Target, acyl carrier protein from Actinomycetes: MITVETVCTLIAKKLGKKAADLTLDADTAFDSVGLSSLQIADIVYTIEDDAEVELDPSQAASVKTVGDLVNLIETTRAAGATT

Starting binder: SNDDRDTRRVLEKIMKLVKKLEPLRGEKSKEAKFLIRQIEMYMKVLVDFLSHKDPKLRILLDELYKAGKEVDVDKVVETVMELAKIIEEILKNN

Structure prediction before any mutation:
């Protein structure tokens, strides 16, 4: 459900026209594209709401790239699905 | 503005978390601790962004952290409501 493309689309929406000059992919670092902490928090909330997960703040603090976030979302969802 | 919209949405997330925390009054459960950490994470972002507009925000964030360390659910909820009131006033005046 939540993919690299999903996250990159959200980043591009926050950046507006500046996104046209960037190549957004799994290796994109959130702090390299000019997003504020507020914009990042809103992206994270959007994803948590859409994926119906709540990310662990200590693990979320370790996320640096789009790919890291997608992996954390998938790990969190999988852990909630197992007993 | 876009910042005001993002601020309102992050505050909305915080209030959803508070609603989940309220039934856990008097508990020091793992669930209460997890919810408190999430509340602190999102609120720190708002306070860092808005503290230049009202220095009380930083004072109340420190109180929130103290309440969270003690897993004092009542105090966490009370402090978040005070923070939210100030943030709403800031948004109304922008």
């Amino acid at each position: 459900m939540i993919t690299v493309e999903t996250v990159c689309t959200l980043i591009a929406k926050k950046l507006g026209k500046k996104a046209a000059d960037l190549t957004l992919d799994a290796d994109t670092a959130f702090d390299s594209v000019g997003l504020s902490s507020l914009q990042i928090a809103d992206i994270v909330y959007t994803i948590e709401d859409d994926a119906e997960v709540e990310l662990d703040p200590s693990q979320a603090a370790s996320v640096k790239t789009v790919g890291d976030l997608v992996n954390l979302i998938e790990t969190t969802r999988a852990a909630g699905a197992t007993t | 503005s876009n910042d005001d919209r993002d601020t309102r949405r992050v505050l909305e997330k915080i209030m959803k978390l508070v609603k989940k925390l309220e039934p856990l009054r008097g508990e020091k459960s793992k669930e209460a601790k997890f919810l408190i950490r999430q509340i602190e994470m999102y609120m720190k972002v708002l306070v860092d962004f808005l503290s230049h507009k009202d220095p009380k925000l930083r004072i109340l964030l420190d109180e929130l952290y103290k309440a969270g360390k003690e897993v004092d659910v009542d105090k966490v909820v009370e402090t978040v409501m005070e923070l939210a009131k100030i943030i709403e006033e800031i948004l109304k005046n922008n």

Every structure and binding outcome here is computed, not measured.

## Step 1: K44S

Problem: Binder K44, on helix 2, has no stable target contact. Does K44S send predicted binding up, down, or leave it flat?

Solution: Flat. Serine makes no contact either, and the starting binder remains the working design.

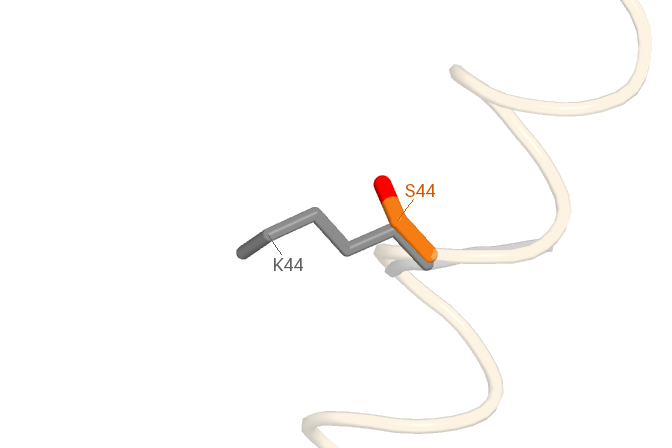
K44S, with the old side chain gray and the new orange; target residues, otherwise blue, are too distant to appear. In every panel, a dashed line is a polar contact in that particular model; only those that persist from model to model count as bonds in the text.

## Step 2: F34L

Problem: Binder F34, on helix 2, rests against target E54 and D56. Can F34L out-bind the working design in the prediction?

Solution: Yes, it can, and F34L is kept. Leucine still touches D56, while binder K13 and L17 gain contact with E54 and binder Q38 hydrogen-bonds to the target's L55 backbone. The smaller side chain may let its neighbors settle closer.

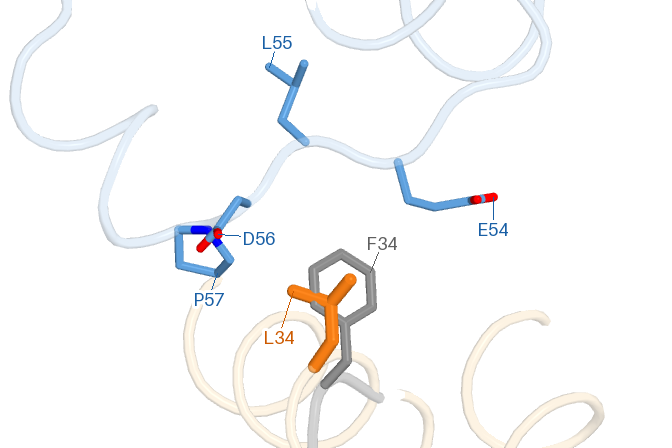
F34L beside target E54, L55, D56 and P57.

## Step 3: L46T

Problem: Binder L46, on helix 2, only grazes target L38. Does L46T enhance predicted affinity?

Solution: No, it is greatly diminished. Threonine has no lasting contact, and binder L17 and R37 lose theirs. Being polar and less suited to helices, threonine may unsettle the binder's own packing.

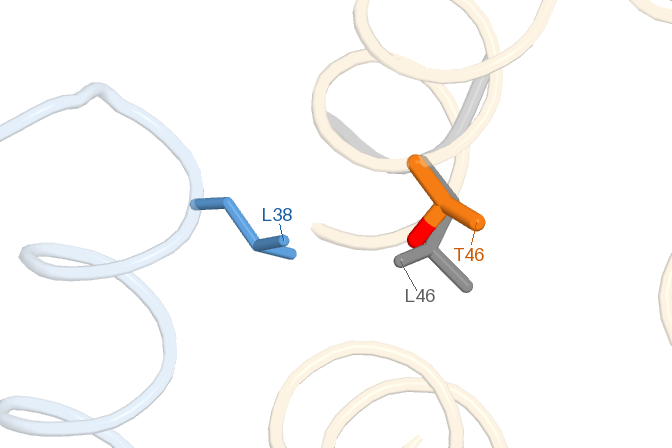
L46T beside target L38.

## Step 4: K20Y

Problem: Binder K20, on helix 1, forms a salt bridge with target E54. Is K20Y deleterious to modelled binding?

Solution: Yes, severely. Tyrosine finds no partner, and other contacts fade, including binder K16's hydrogen bond to target Y45. A neutral ring apparently cannot replace the charge pairing.

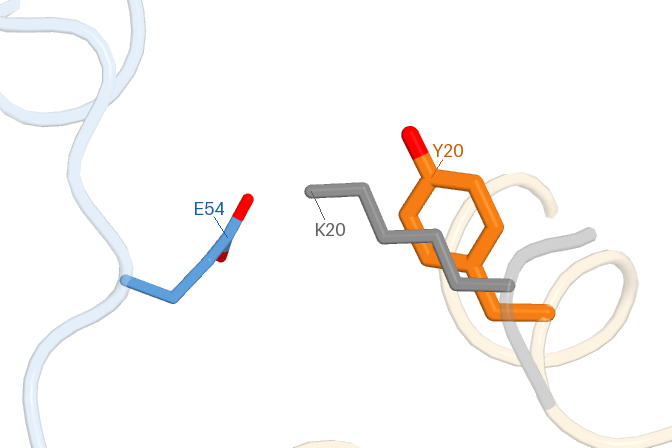
K20Y beside target E54.

## Step 5: E27Q

Problem: Binder E27 sits in a loop, clear of the target. Is computed binding up, down, or flat with E27Q?

Solution: Flat. Glutamine also stays clear, so this charge seems unimportant. E27 remains.

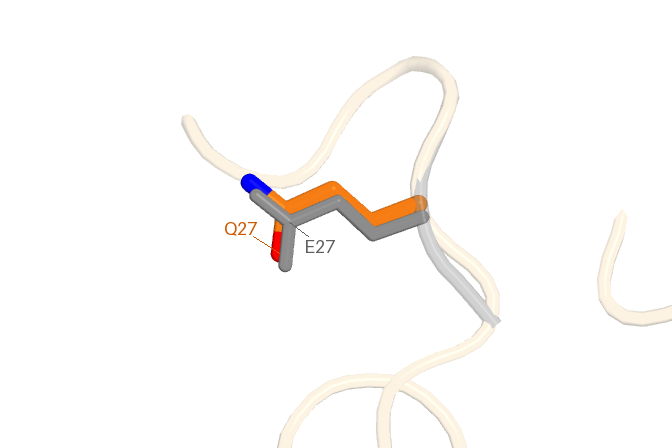
E27Q, with no target residue nearby.

## Step 6: Q38M

Problem: Binder Q38, on helix 2, hydrogen-bonds to the target backbone at E54 and L55 and leans on E54 and P57. Is Q38M predicted to out-bind the working design?

Solution: No, it ties, and Q38 stays. Methionine lacks the hydrogen bonds but still meets E54 and P57, where nonpolar packing may compensate.

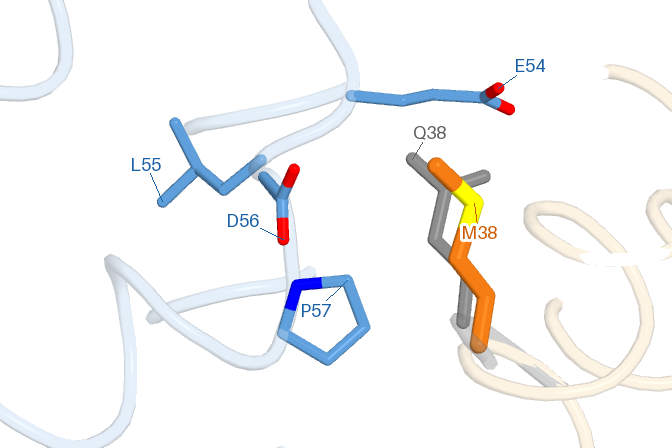
Q38M beside target E54, L55, D56 and P57.

## Step 7: L34A

Problem: Binder L34 lies against target D56. Does L34A show enhanced affinity in the model?

Solution: No, sharply diminished. Alanine loses D56, and binder Q38 loses its bond to target L55. Since leucine outperforms both phenylalanine and alanine, an intermediate size seems to fit best.

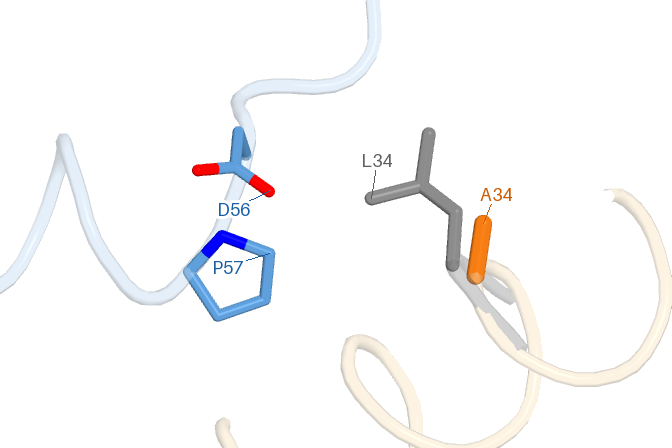
L34A beside target D56 and P57.

## Step 8: K13E

Problem: Binder K13, on helix 1, lies along target Y45 and forms salt bridges with E48 and E54. Is K13E predicted to harm binding?

Solution: Yes, badly. The binder can no longer be placed reliably on the target, probably because glutamate repels the acidic residues that lysine attracts.

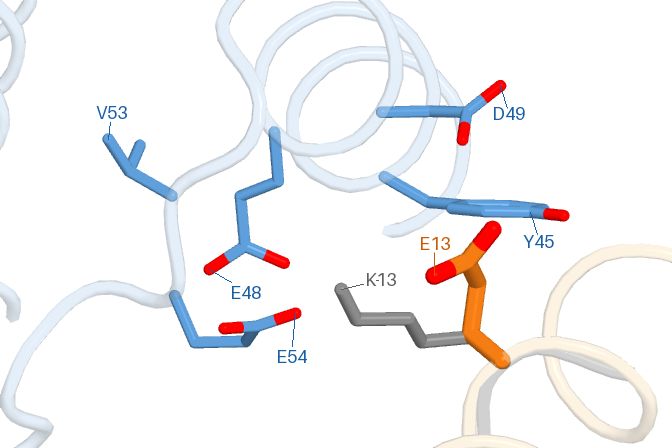
K13E laid onto the earlier design's pose, near target Y45, E48 and E54.

## Step 9: Y42V

Problem: Binder Y42, on helix 2, nestles against target A41, Y45 and E48, hydrogen-bonding to E48. Is predicted binding up, down, or flat with Y42V?

Solution: Far down. Valine touches target Y45 and P57 but loses A41 and E48, and binder K13 parts from target E54. Tyrosine's reach and hydroxyl are likely both missed.

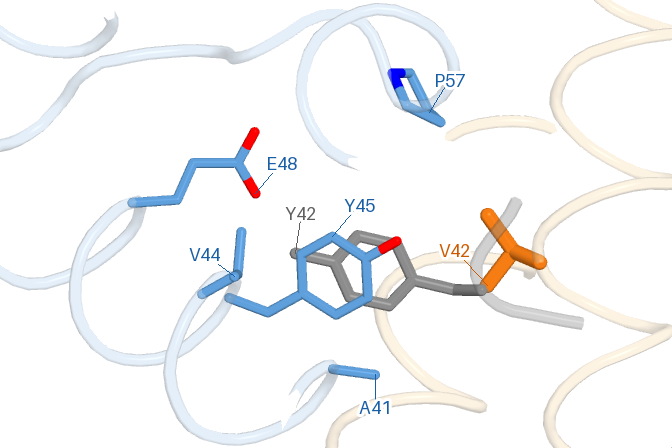
Y42V among target A41, V44, Y45, E48 and P57.

## Step 10: V45A

Problem: Binder V45, on helix 2, contacts target S37, L38 and A41. Can V45A out-bind the working design in the model?

Solution: Yes, it can, and V45A joins F34L. Alanine touches only S37, adding a backbone hydrogen bond there. Binder V10 reaches target D42 and binder F49 reaches target S36, though some packing elsewhere is lost. Less bulk probably lets the helix sit closer.

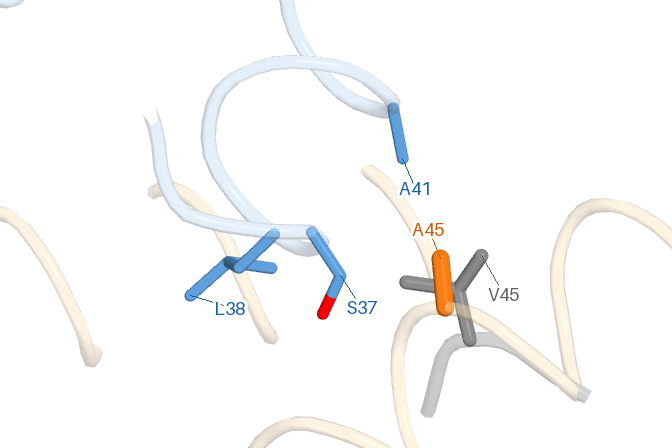
V45A beside target S37, L38 and A41.

## Step 11: S51A

Problem: Binder S51, on helix 2, does not engage the target. Does S51A enhance computed affinity?

Solution: No, it is comparable, so S51 stays. Alanine is equally unengaged, and renewed packing of binder R9 against target D42 brings no evident benefit.

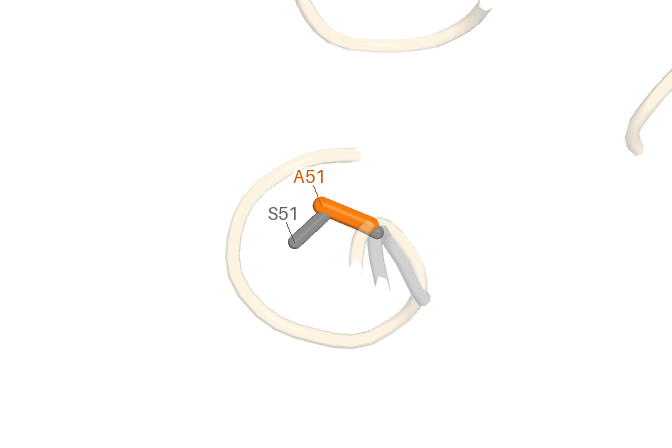
S51A, with no target residue in range.

## Step 12: T79I

Problem: Binder T79, on helix 4, lies outside the interface. Is T79I deleterious to predicted binding?

Solution: No, it is neutral, presumably because isoleucine also misses the target. The substitution is not kept.

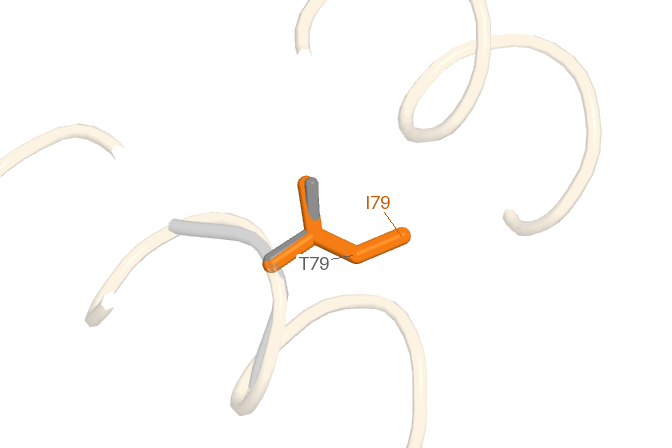
T79I, with no target residue close by.

## Step 13: K13M

Problem: Binder K13 still touches target Y45 and pairs with E48 and E54. Is modelled binding up, down, or flat with K13M?

Solution: Steeply down, with no trustworthy bound arrangement. Methionine is similarly long but uncharged, so together with K13E this suggests that the positive charge itself is needed.

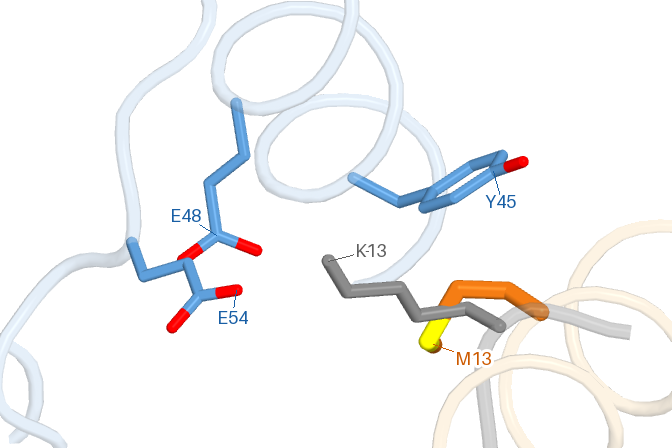
K13M beside target Y45, E48 and E54.

## Step 14: E88L

Problem: Binder E88, on helix 4, has no regular target partner. Is E88L expected to out-bind the working design?

Solution: No, it ties, and E88 stays. Leucine has no partner either, and contacts gained by binder R9 and F49 make no apparent difference.

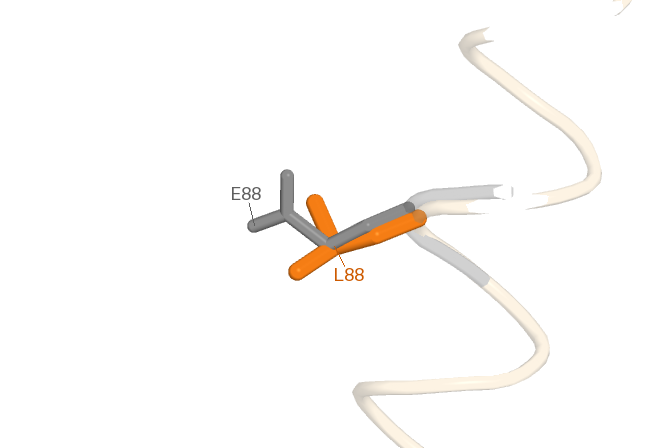
E88L, with no target residue in view.

## Step 15: R37G

Problem: Binder R37, on helix 2, forms a salt bridge with target D56 and presses against P57. Does R37G show enhanced predicted affinity?

Solution: Yes, enhanced, and R37G is kept. Glycine merely brushes P57, which binder M41 no longer touches, while binder F49 gains a backbone hydrogen bond to target S37. That bond also appears with the neutral E88L, so the contacts do not explain the gain.

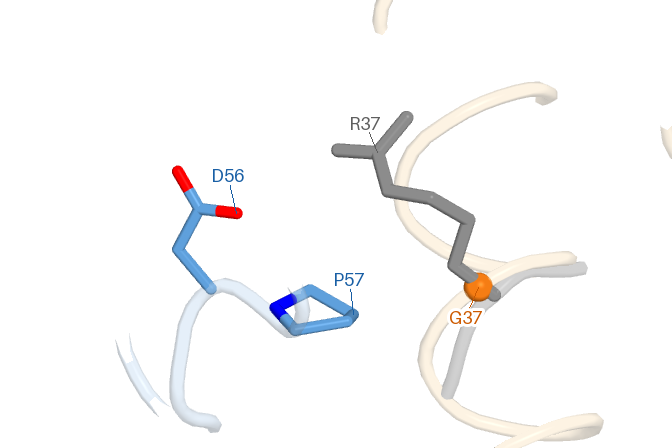
R37G beside target D56 and P57.

## Step 16: R9T

Problem: Binder R9, on helix 1, forms a salt bridge with target D42, rests on Y45 and hydrogen-bonds to T46. Is R9T deleterious to computed binding?

Solution: Yes, strongly. Threonine retains only Y45, probably lacking the length and charge to hold D42 and T46.

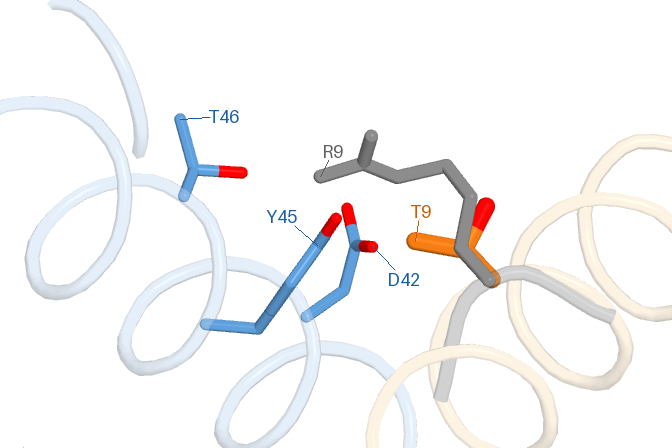
R9T beside target D42, Y45 and T46.

## Step 17: Q38M

Problem: Binder Q38 now hydrogen-bonds to the target's L55 backbone and touches P57. With V45A/R37G in place, is Q38M predicted to move binding up, down, or leave it flat?

Solution: Flat again, so Q38 stays. Methionine meets target E54 and P57, seemingly an even trade of hydrogen bonding for packing.

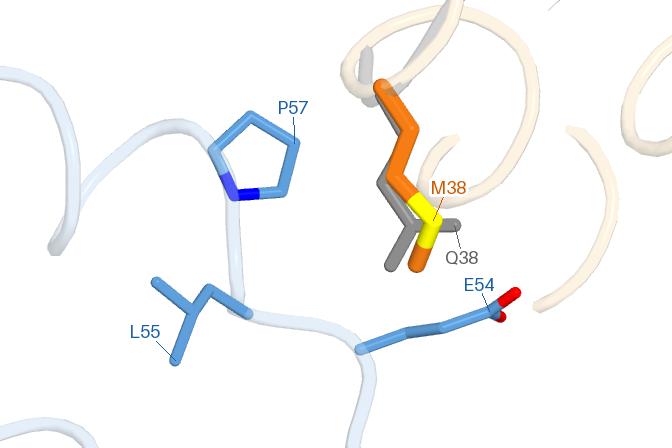
Q38M beside target E54, L55 and P57.

## Step 18: Y42D

Problem: Binder Y42 touches target A41 and Y45 and hydrogen-bonds to E48 and the Y45 backbone. Can Y42D out-bind the working design in the prediction?

Solution: No, it falls short. Aspartate holds none of these contacts, although binder M41 picks up target P57 and A60. Like valine, it is probably too short, and it may also repel E48.

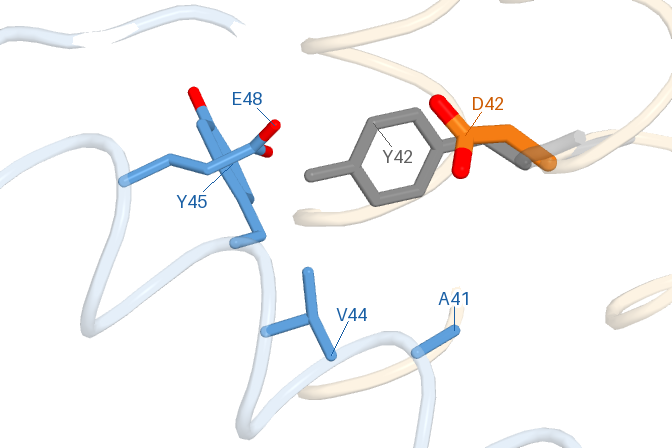
Y42D among target A41, V44, Y45 and E48.

## Step 19: A45V

Problem: Binder A45 sits against target S37, with a backbone hydrogen bond to it. Does A45V enhance modelled affinity?

Solution: No, it is much diminished. Valine regains target L38 and A41, but the backbone hydrogen bonds to S37 vanish, as does binder F49's contact with target S36. This mirrors step 10 and suggests that close approach matters more here than side-chain bulk.

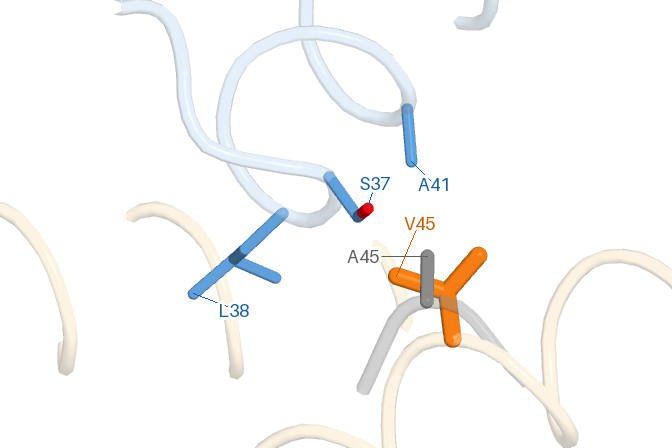
A45V beside target S37, L38 and A41.

## What this target wants

The best design carries F34L/R37G/V45A and is predicted to bind far better than the start, with a confidently modelled interface.

Final binder: SNDDRDTRRVLEKIMKLVKKLEPLRGEKSKEAKLLIGQIEMYMKALVDFLSHKDPKLRILLDELYKAGKEVDVDKVVETVMELAKIIEEILKNN

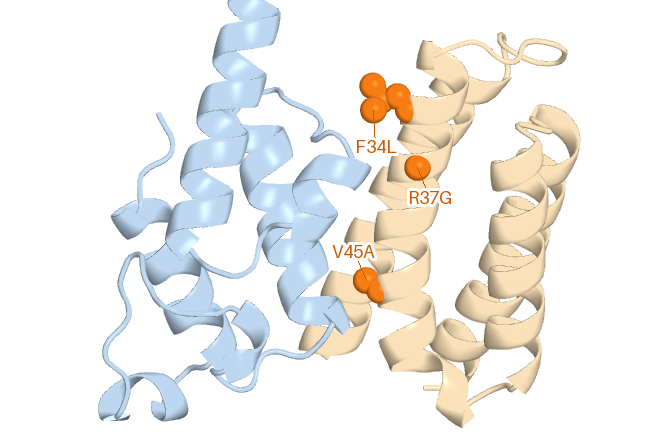
The final complex, with the target pale blue, the binder pale orange and the changed side chains as orange spheres.

On binder helix 1, the predictions favor long, positive side chains facing the target's acids: R9 for D42, K13 for E48 and E54, and K20 for E54.

On binder helix 2, they favor a careful fit: a mid-sized leucine at 34 against target D56, a tyrosine at 42 spanning target A41, Y45 and E48, and a small alanine at 45 beside target S37. Binder position 38 accepts glutamine or methionine, and 37 does better with glycine than arginine, for unclear reasons.

The predictions argue against removing those positive charges on helix 1, shortening binder Y42, trimming L34 to alanine, enlarging A45 or replacing L46 with threonine. Substitutions outside the interface, at binder positions 27, 44, 51, 79 and 88, leave predicted binding about the same.